Researcher: The target is a glutaredoxin domain-containing protein from the Microgenomates group.

Target sequence: MVTIYQGEWCPYCKHVRDWIAENLNDIPLVFISVPHDRSERIKLKEISGQVFVPTLIDEETKTIIPDDDDKIIEYLSKKFRDKSPESRDKEFKEGDSRSIT

Starting minibinder: QSRAEFRRMVEEALAMMDGFVGPQTINIQLPGGLVFEYEVPPDPNISFDERVAEIMDAYDRFMAEVAARAAAQ

Here is the predicted structure of the unmutated complex.
Amino acid sequence: MVTIYQGEWCPYCKHVRDWIAENLNDIPLVFISVPHDRSERIKLKEISGQVFVPTLIDEETKTIIPDDDDKIIEYLSKKFRDKSPESRDKEFKEGDSRSIT
Amino acid sequence: QSRAEFRRMVEEALAMMDGFVGPQTINIQLPGGLVFEYEVPPDPNISFDERVAEIMDAYDRFMAEVAARAAAQ
């Protein structure tokens, strides 16, 4: 199970949420909101050794990505989108006849 | 997504928010672009098993509503 600790007020958390909604909207994963007061994030500190968000926990791979939206996105992309590298060859080709510019 | 798999996700999510103060929100993304949302109130008198049961009841209603909307389409 992939879990992401996050807060609605946090712009780095929004970056992760928006990327997931655009790129991984069909895979099972969990978002958990955290208290505004960092001292009240007891379980997050226990699991990850720190209290900042966004923080990813992947129990399958035993991966913890603390407080880094760009690394979280990179991890998710590699785990869930890079499963079929040849399928990306069907994307936009520079020589496509639809080139209007 | 089986109901039993969803229940395990709920149990794990609740364990991962243990000791948090105040109301918390769980959002669970499901296959088919569905997102289940549940606000967990700060109630120290409810047992873990009772909380799981409440969330599973909410899930059952959510999935019934999804099915009803699909049938009306």

All structures and binding effects here are computed predictions, not measurements.

Step 1 is F20H/I26Y/I28F/Q29E. Binder Phe20 contacts a target patch around Tyr5, Ile26 and Ile28 meet target Val30, and Gln29 hydrogen-bonds to the target backbone. Are these swaps tolerated?

Modeller: No, predicted affinity falls sharply. No reliable pose emerges, so contacts cannot explain why.

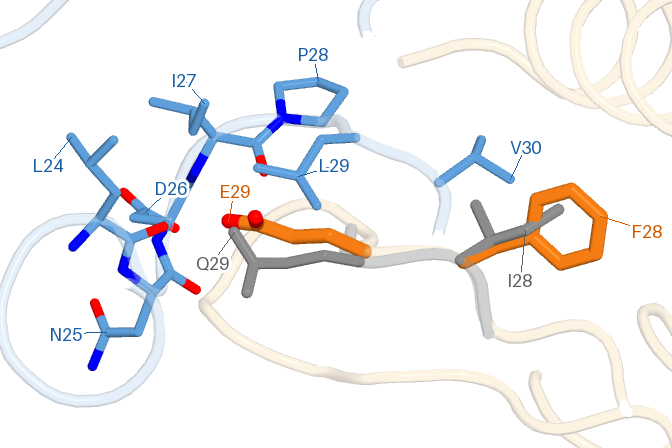
Q29E/I28F laid onto the earlier pose near target Leu24 to Val30, with old side chains gray, new ones orange and target residues blue. In every panel, a dashed line is a polar contact in that particular model; a bond that most other predictions lack is treated as absent in the text.

Researcher: In M16T/Q24W/N27Y/L30K, the old residues touch target Tyr5, Ser33, Phe31 and, faintly, Asn25, respectively. Upgrade or downgrade?

Modeller: A large predicted downgrade, without a dependable pose to implicate any one swap.

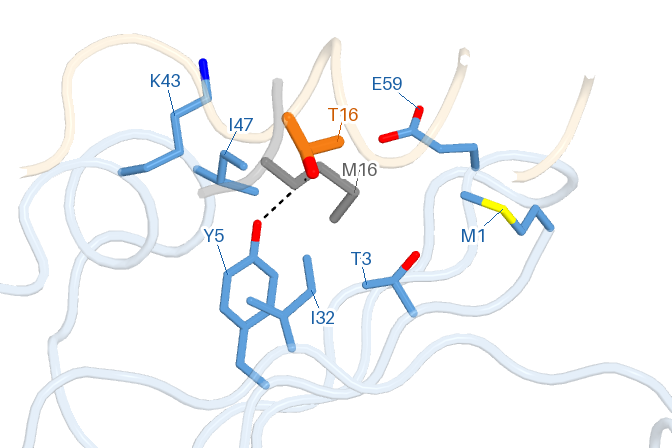
M16T near target Thr3, Tyr5 and Ile47.

Researcher: Does E12M/V21I/I26R/G33A improve complementarity? Binder Glu12 sits by target Met1 and Glu59, and Val21 against target Glu40; the others make glancing contact.

Modeller: No, modelled binding is much worse, and the binder's placement is uncertain.

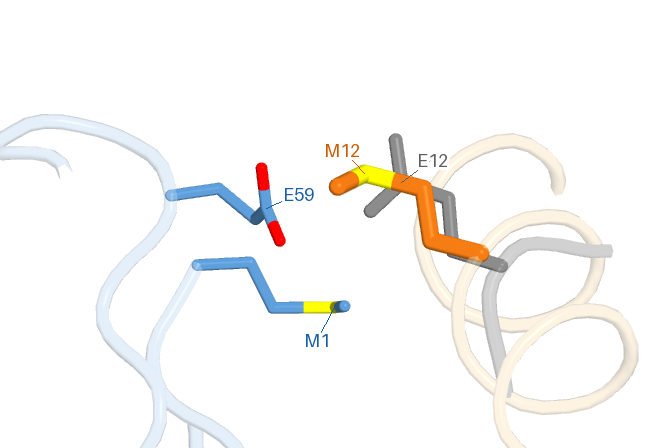
E12M near target Met1 and Glu59.

Researcher: M9Q/A15H/M17P/N27H replaces residues touching target Met1, Lys43 (lightly), Ile32 and Phe31, respectively. Would dropping it mean missing a better binder?

Modeller: No, predicted binding declines steeply, with no credible pose. Proline may distort the binder's helix.

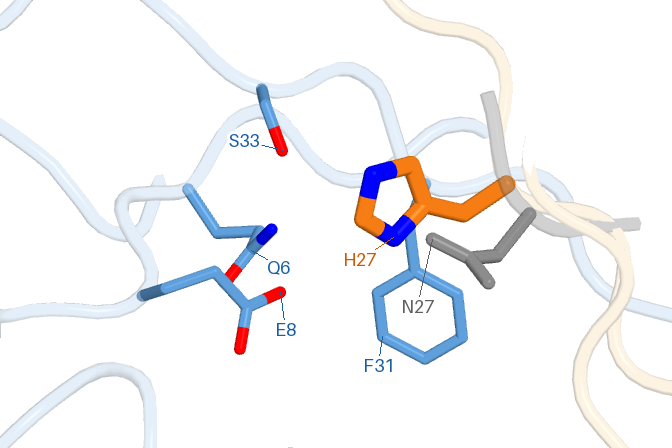
N27H near target Phe31 and Ser33.

Researcher: Is E12R/M16L/D18E tolerated? Binder Glu12 faces the target's like-charged Glu59, Met16 contacts target Thr3, Tyr5, Ile47 and Ile57, and Asp18 grazes target Lys43.

Modeller: Yes, and predicted affinity even improves, making this the incumbent. Arg12 forms a salt bridge with target Glu59, and the longer Glu18 with target Lys43. Leu16 packs less but keeps its backbone hydrogen bond to target Tyr5. Charge pairing probably helps, though no swap is isolated.

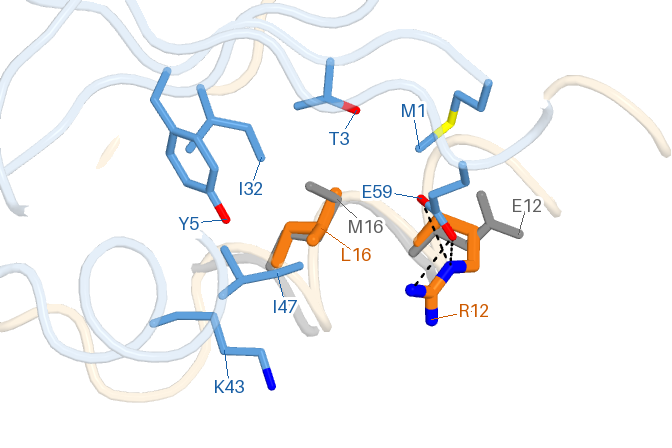
M16L/E12R near target Thr3, Tyr5 and Glu59.

Researcher: Is Q1Y/F20A/P31M an upgrade on that? Binder Phe20 covers target Tyr5, Val34 and Pro35; the others scarcely reach the target.

Modeller: It is a large predicted downgrade. Tyr1 meets target Pro28, but Ala20 and Met31 make no lasting contact. Binder Glu18 loses its salt bridge and Gln24 its contacts, which may contribute.

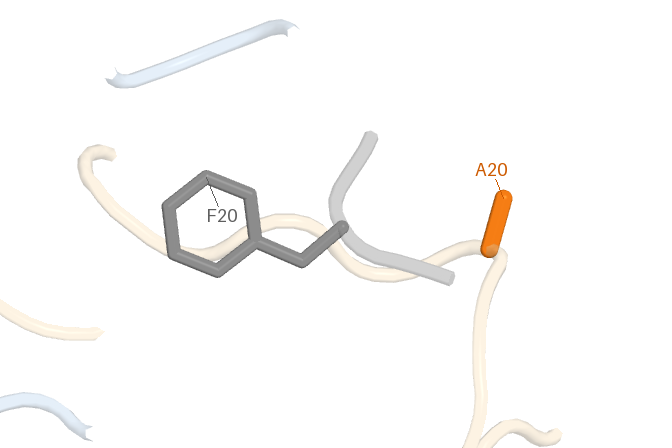
F20A, with the old binder laid onto the new pose.

Researcher: Does G19R/N27Q/L30P/G32D improve the fit? Binder Asn27 and Gly32 make backbone hydrogen bonds to target Phe31 and Asp26; the others hardly engage.

Modeller: No, computed binding worsens greatly. The pose changes, with Arg19 pairing with target Asp18 and Asp32 disengaged. Pro30 may disrupt the binder's strand.

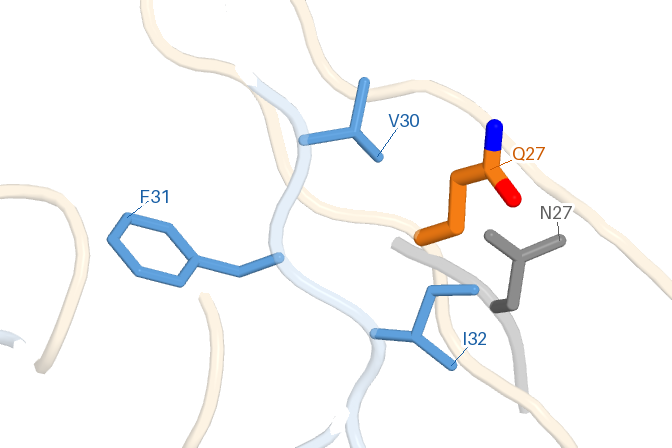
N27Q near target Val30 and Phe31, with the old binder laid onto the new pose.

Researcher: E18R/Q24E/Q29M replaces residues bonded to target Lys43, Ser33 and the Leu24 and Ile27 backbone. Is it worth keeping?

Modeller: No, expected binding drops sharply. Met29 reaches target Ile20 and Phe31, but both salt bridges and the glutamines' side-chain hydrogen bonds disappear. Arg18 probably repels target Lys43.

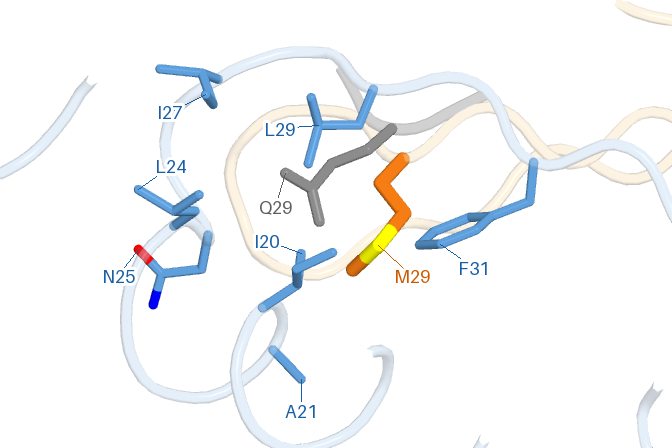
Q29M near target Ile20, Leu29 and Phe31.

Researcher: Is L16M/Q24G/N27S/Q29N tolerated? The outgoing residues rest on target Thr3, Pro35, Phe31 and Leu29, respectively.

Modeller: No, predicted affinity is lost. Met16 regains its broader packing, but Gly24 disengages, Asn29 keeps only backbone pairing, and binder Glu18 loses its salt bridge. Glycine may loosen the strand.

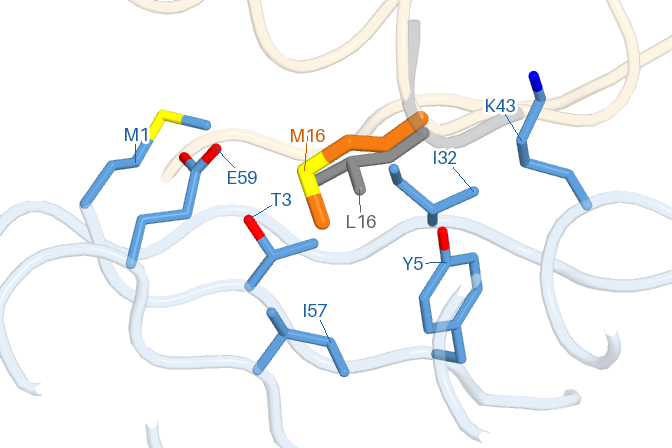
L16M near target Thr3, Tyr5 and Ile57.

Researcher: Now A15E/F20N/N27T/Q29N. Binder Ala15 skims target Lys43, Phe20 packs broadly, and Asn27 and Gln29 pair with target Phe31 and Leu29. Upgrade or downgrade?

Modeller: A predicted upgrade, and the new incumbent. Asn20 has no stable contact and Glu15 stays peripheral, but strand pairing holds and binder Leu16 reaches target Ile47. Threonine's preference for strands may help; contacts alone don't explain the gain.

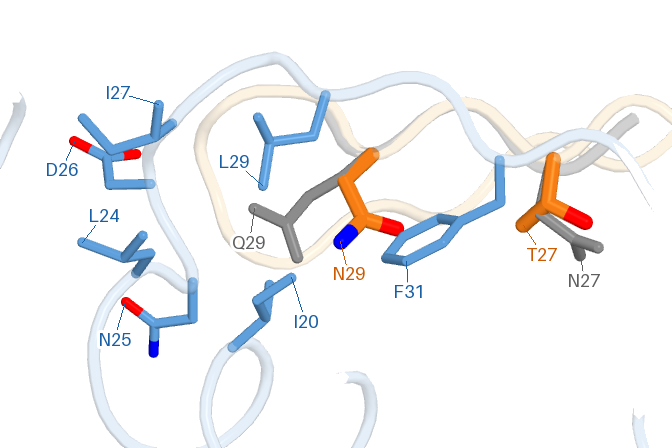
Q29N/N27T near target Leu29 and Phe31.

Researcher: Does L16M/Q24G/T27E/I28F improve complementarity? These positions currently touch target Ile47, Pro35, Phe31 and Val30, respectively.

Modeller: No, modelled binding is far weaker, with no trustworthy pose. Changing several strand residues may undermine pairing.

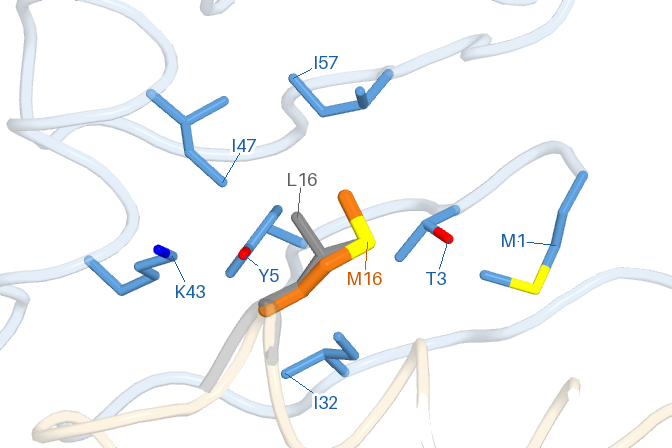
L16M near target Thr3, Tyr5 and Ile47.

Researcher: Would skipping E18D/I28W/N29M mean missing a better binder? The old residues meet target Lys43, Val30 and Leu29, respectively.

Modeller: No, predicted binding declines. Trp28 still meets target Val30 and Met29 adds packing, but Asp18 trades the salt bridge for hydrogen bonds to the target backbone, perhaps because it is shorter.

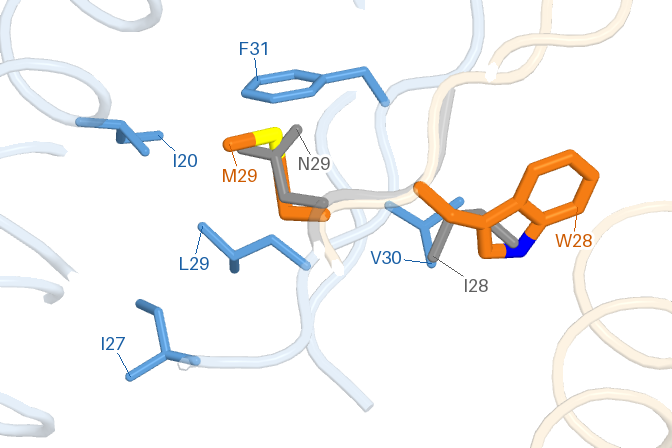
N29M/I28W near target Leu29, Val30 and Phe31.

Researcher: Is M9L/R12K/P31L tolerated? Binder Met9 and Pro31 lie against target Pro28, and Arg12 pairs with target Glu59.

Modeller: No, computed affinity falls heavily. Leu9 loses target Pro28, yet Lys12 keeps the salt bridge and Leu31 adds target Asp26. The contacts leave so large a loss unexplained.

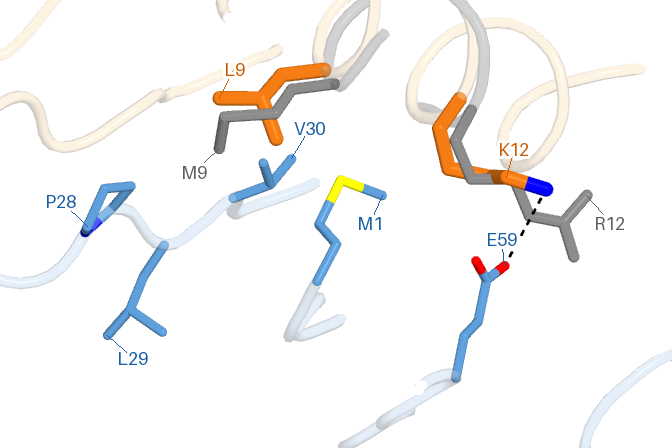
M9L/R12K near target Met1, Pro28 and Glu59.

Researcher: R12Y/L16S/T27F/L30T changes residues touching target Glu59, Thr3, Phe31 and, marginally, Asn25. Upgrade or downgrade?

Modeller: A severe predicted downgrade, with no settled pose. Removing the helix's positive charge and hydrophobic contact may contribute.

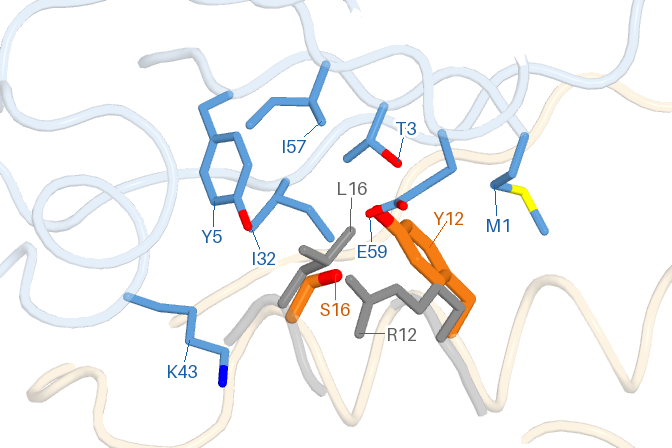
L16S/R12Y near target Thr3, Tyr5 and Glu59.

Researcher: Does R12V/A13Y/E15R improve the fit? Binder Arg12 pairs with target Glu59, while Ala13 and Glu15 brush target Val30 and Lys43, respectively.

Modeller: No, expected binding is much worse, and the pose is unresolved. Valine cannot form a salt bridge, and tyrosine may crowd the interface.

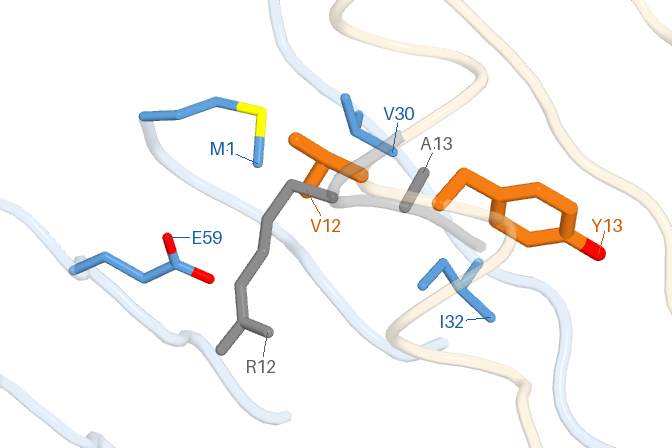
R12V/A13Y near target Val30, Ile32 and Glu59.

Researcher: Does E15D/N29D/G33P deserve a place in the panel? Binder Glu15 grazes target Lys43; Asn29 and Gly33 pair with the target backbone at Leu29 and Asn25.

Modeller: No, predicted binding declines sharply. Asp29 stays paired, but Pro33 loses contact, plausibly because proline lacks a backbone NH. The binder's Glu18 salt bridge and Gln24 contacts also go.

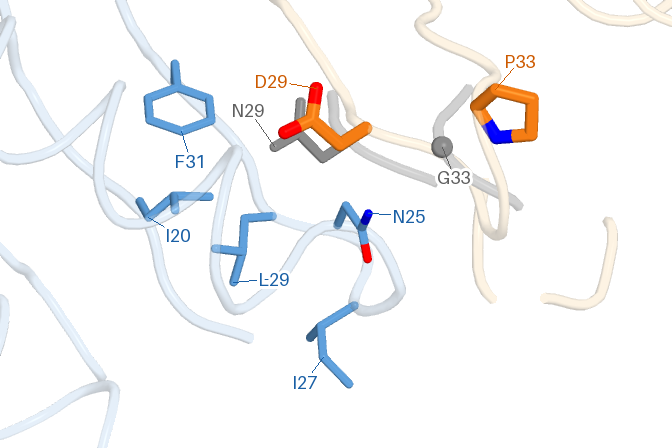
N29D/G33P near target Asn25 and Leu29.

Researcher: Is E15A/T27Y/N29Q tolerated? Binder Glu15 is peripheral, while Thr27 and Asn29 pair with target Phe31 and Leu29.

Modeller: Yes, with predicted affinity about unchanged, so the incumbent stays. Tyr27 hydrogen-bonds to target Glu8, and Gln29 to the target backbone. Losses elsewhere, including binder Leu16's contact with target Ile47, may offset these gains.

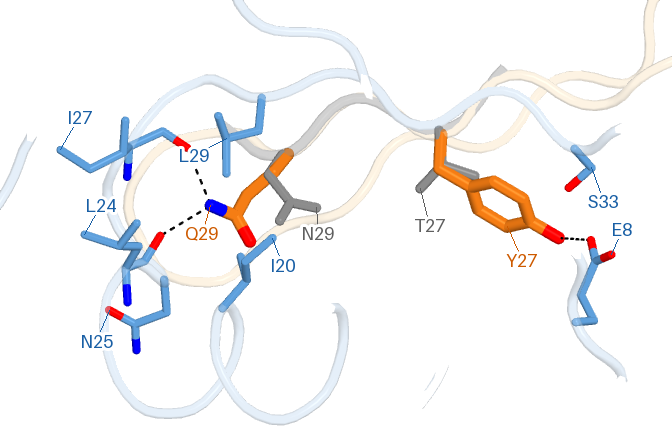
N29Q/T27Y near target Glu8, Leu24 and Ile27.

Researcher: In R12V/L16K/M17L/Q24E, the old residues meet target Glu59, Ile47, Ile32 (lightly) and Ser33, respectively. Upgrade or downgrade?

Modeller: A large predicted downgrade. Lys16 takes over the salt bridge to target Glu59, and Glu24 loses the hydrogen bond to target Ser33. Placing lysine among hydrophobic residues may be costly.

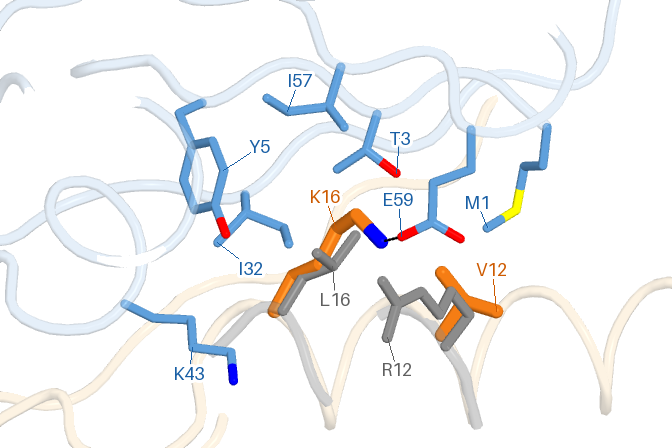
L16K/R12V near target Ile32, Ile57 and Glu59.

Researcher: Which design is best overall?

Modeller: The predictions favor the one from step 10, carrying E12R/A15E/M16L/D18E/F20N/N27T/Q29N: QSRAEFRRMVERALELMEGNVGPQTITINLPGGLVFEYEVPPDPNISFDERVAEIMDAYDRFMAEVAARAAAQ

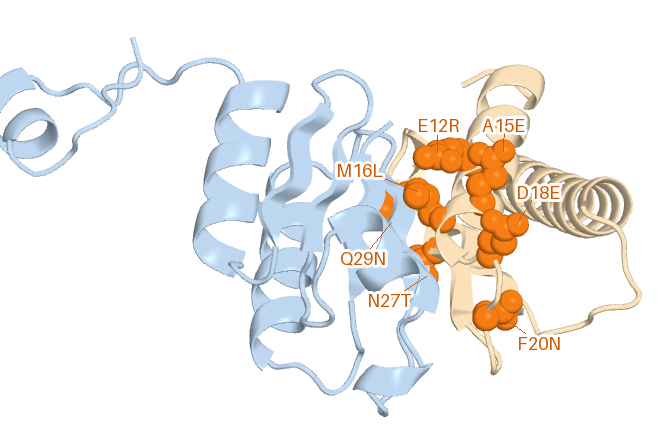
The final complex, with the target pale blue, the binder pale orange and changed side chains as orange spheres.

Researcher: What does this target want from a binder?

Modeller: The predictions favor a strand paired with the target's own, with a helix alongside. Binder Thr25, Thr27 and Asn29 pair with target Ser33, Phe31 and Leu29 through their backbones, which may explain the latitude in side chains at 27 and 29. Binder Gln24 and Gly33 add hydrogen bonds at either end.

They also favor hydrophobic binder residues: Met9 against target Met1 and Pro28, Leu16 against target Thr3 and Ile47, and Ile28 against target Val30. Binder Arg12 and Glu18 supply opposite charges for target Glu59 and Lys43. Binder position 20 need not be aromatic.

Predicted binding is poorer in designs with proline at 17, 30 or 33, aromatics at 28, acids at 29, or replacements for Arg12 or Gln24. Those swaps all come with others, so treat them as cautions rather than isolated causes.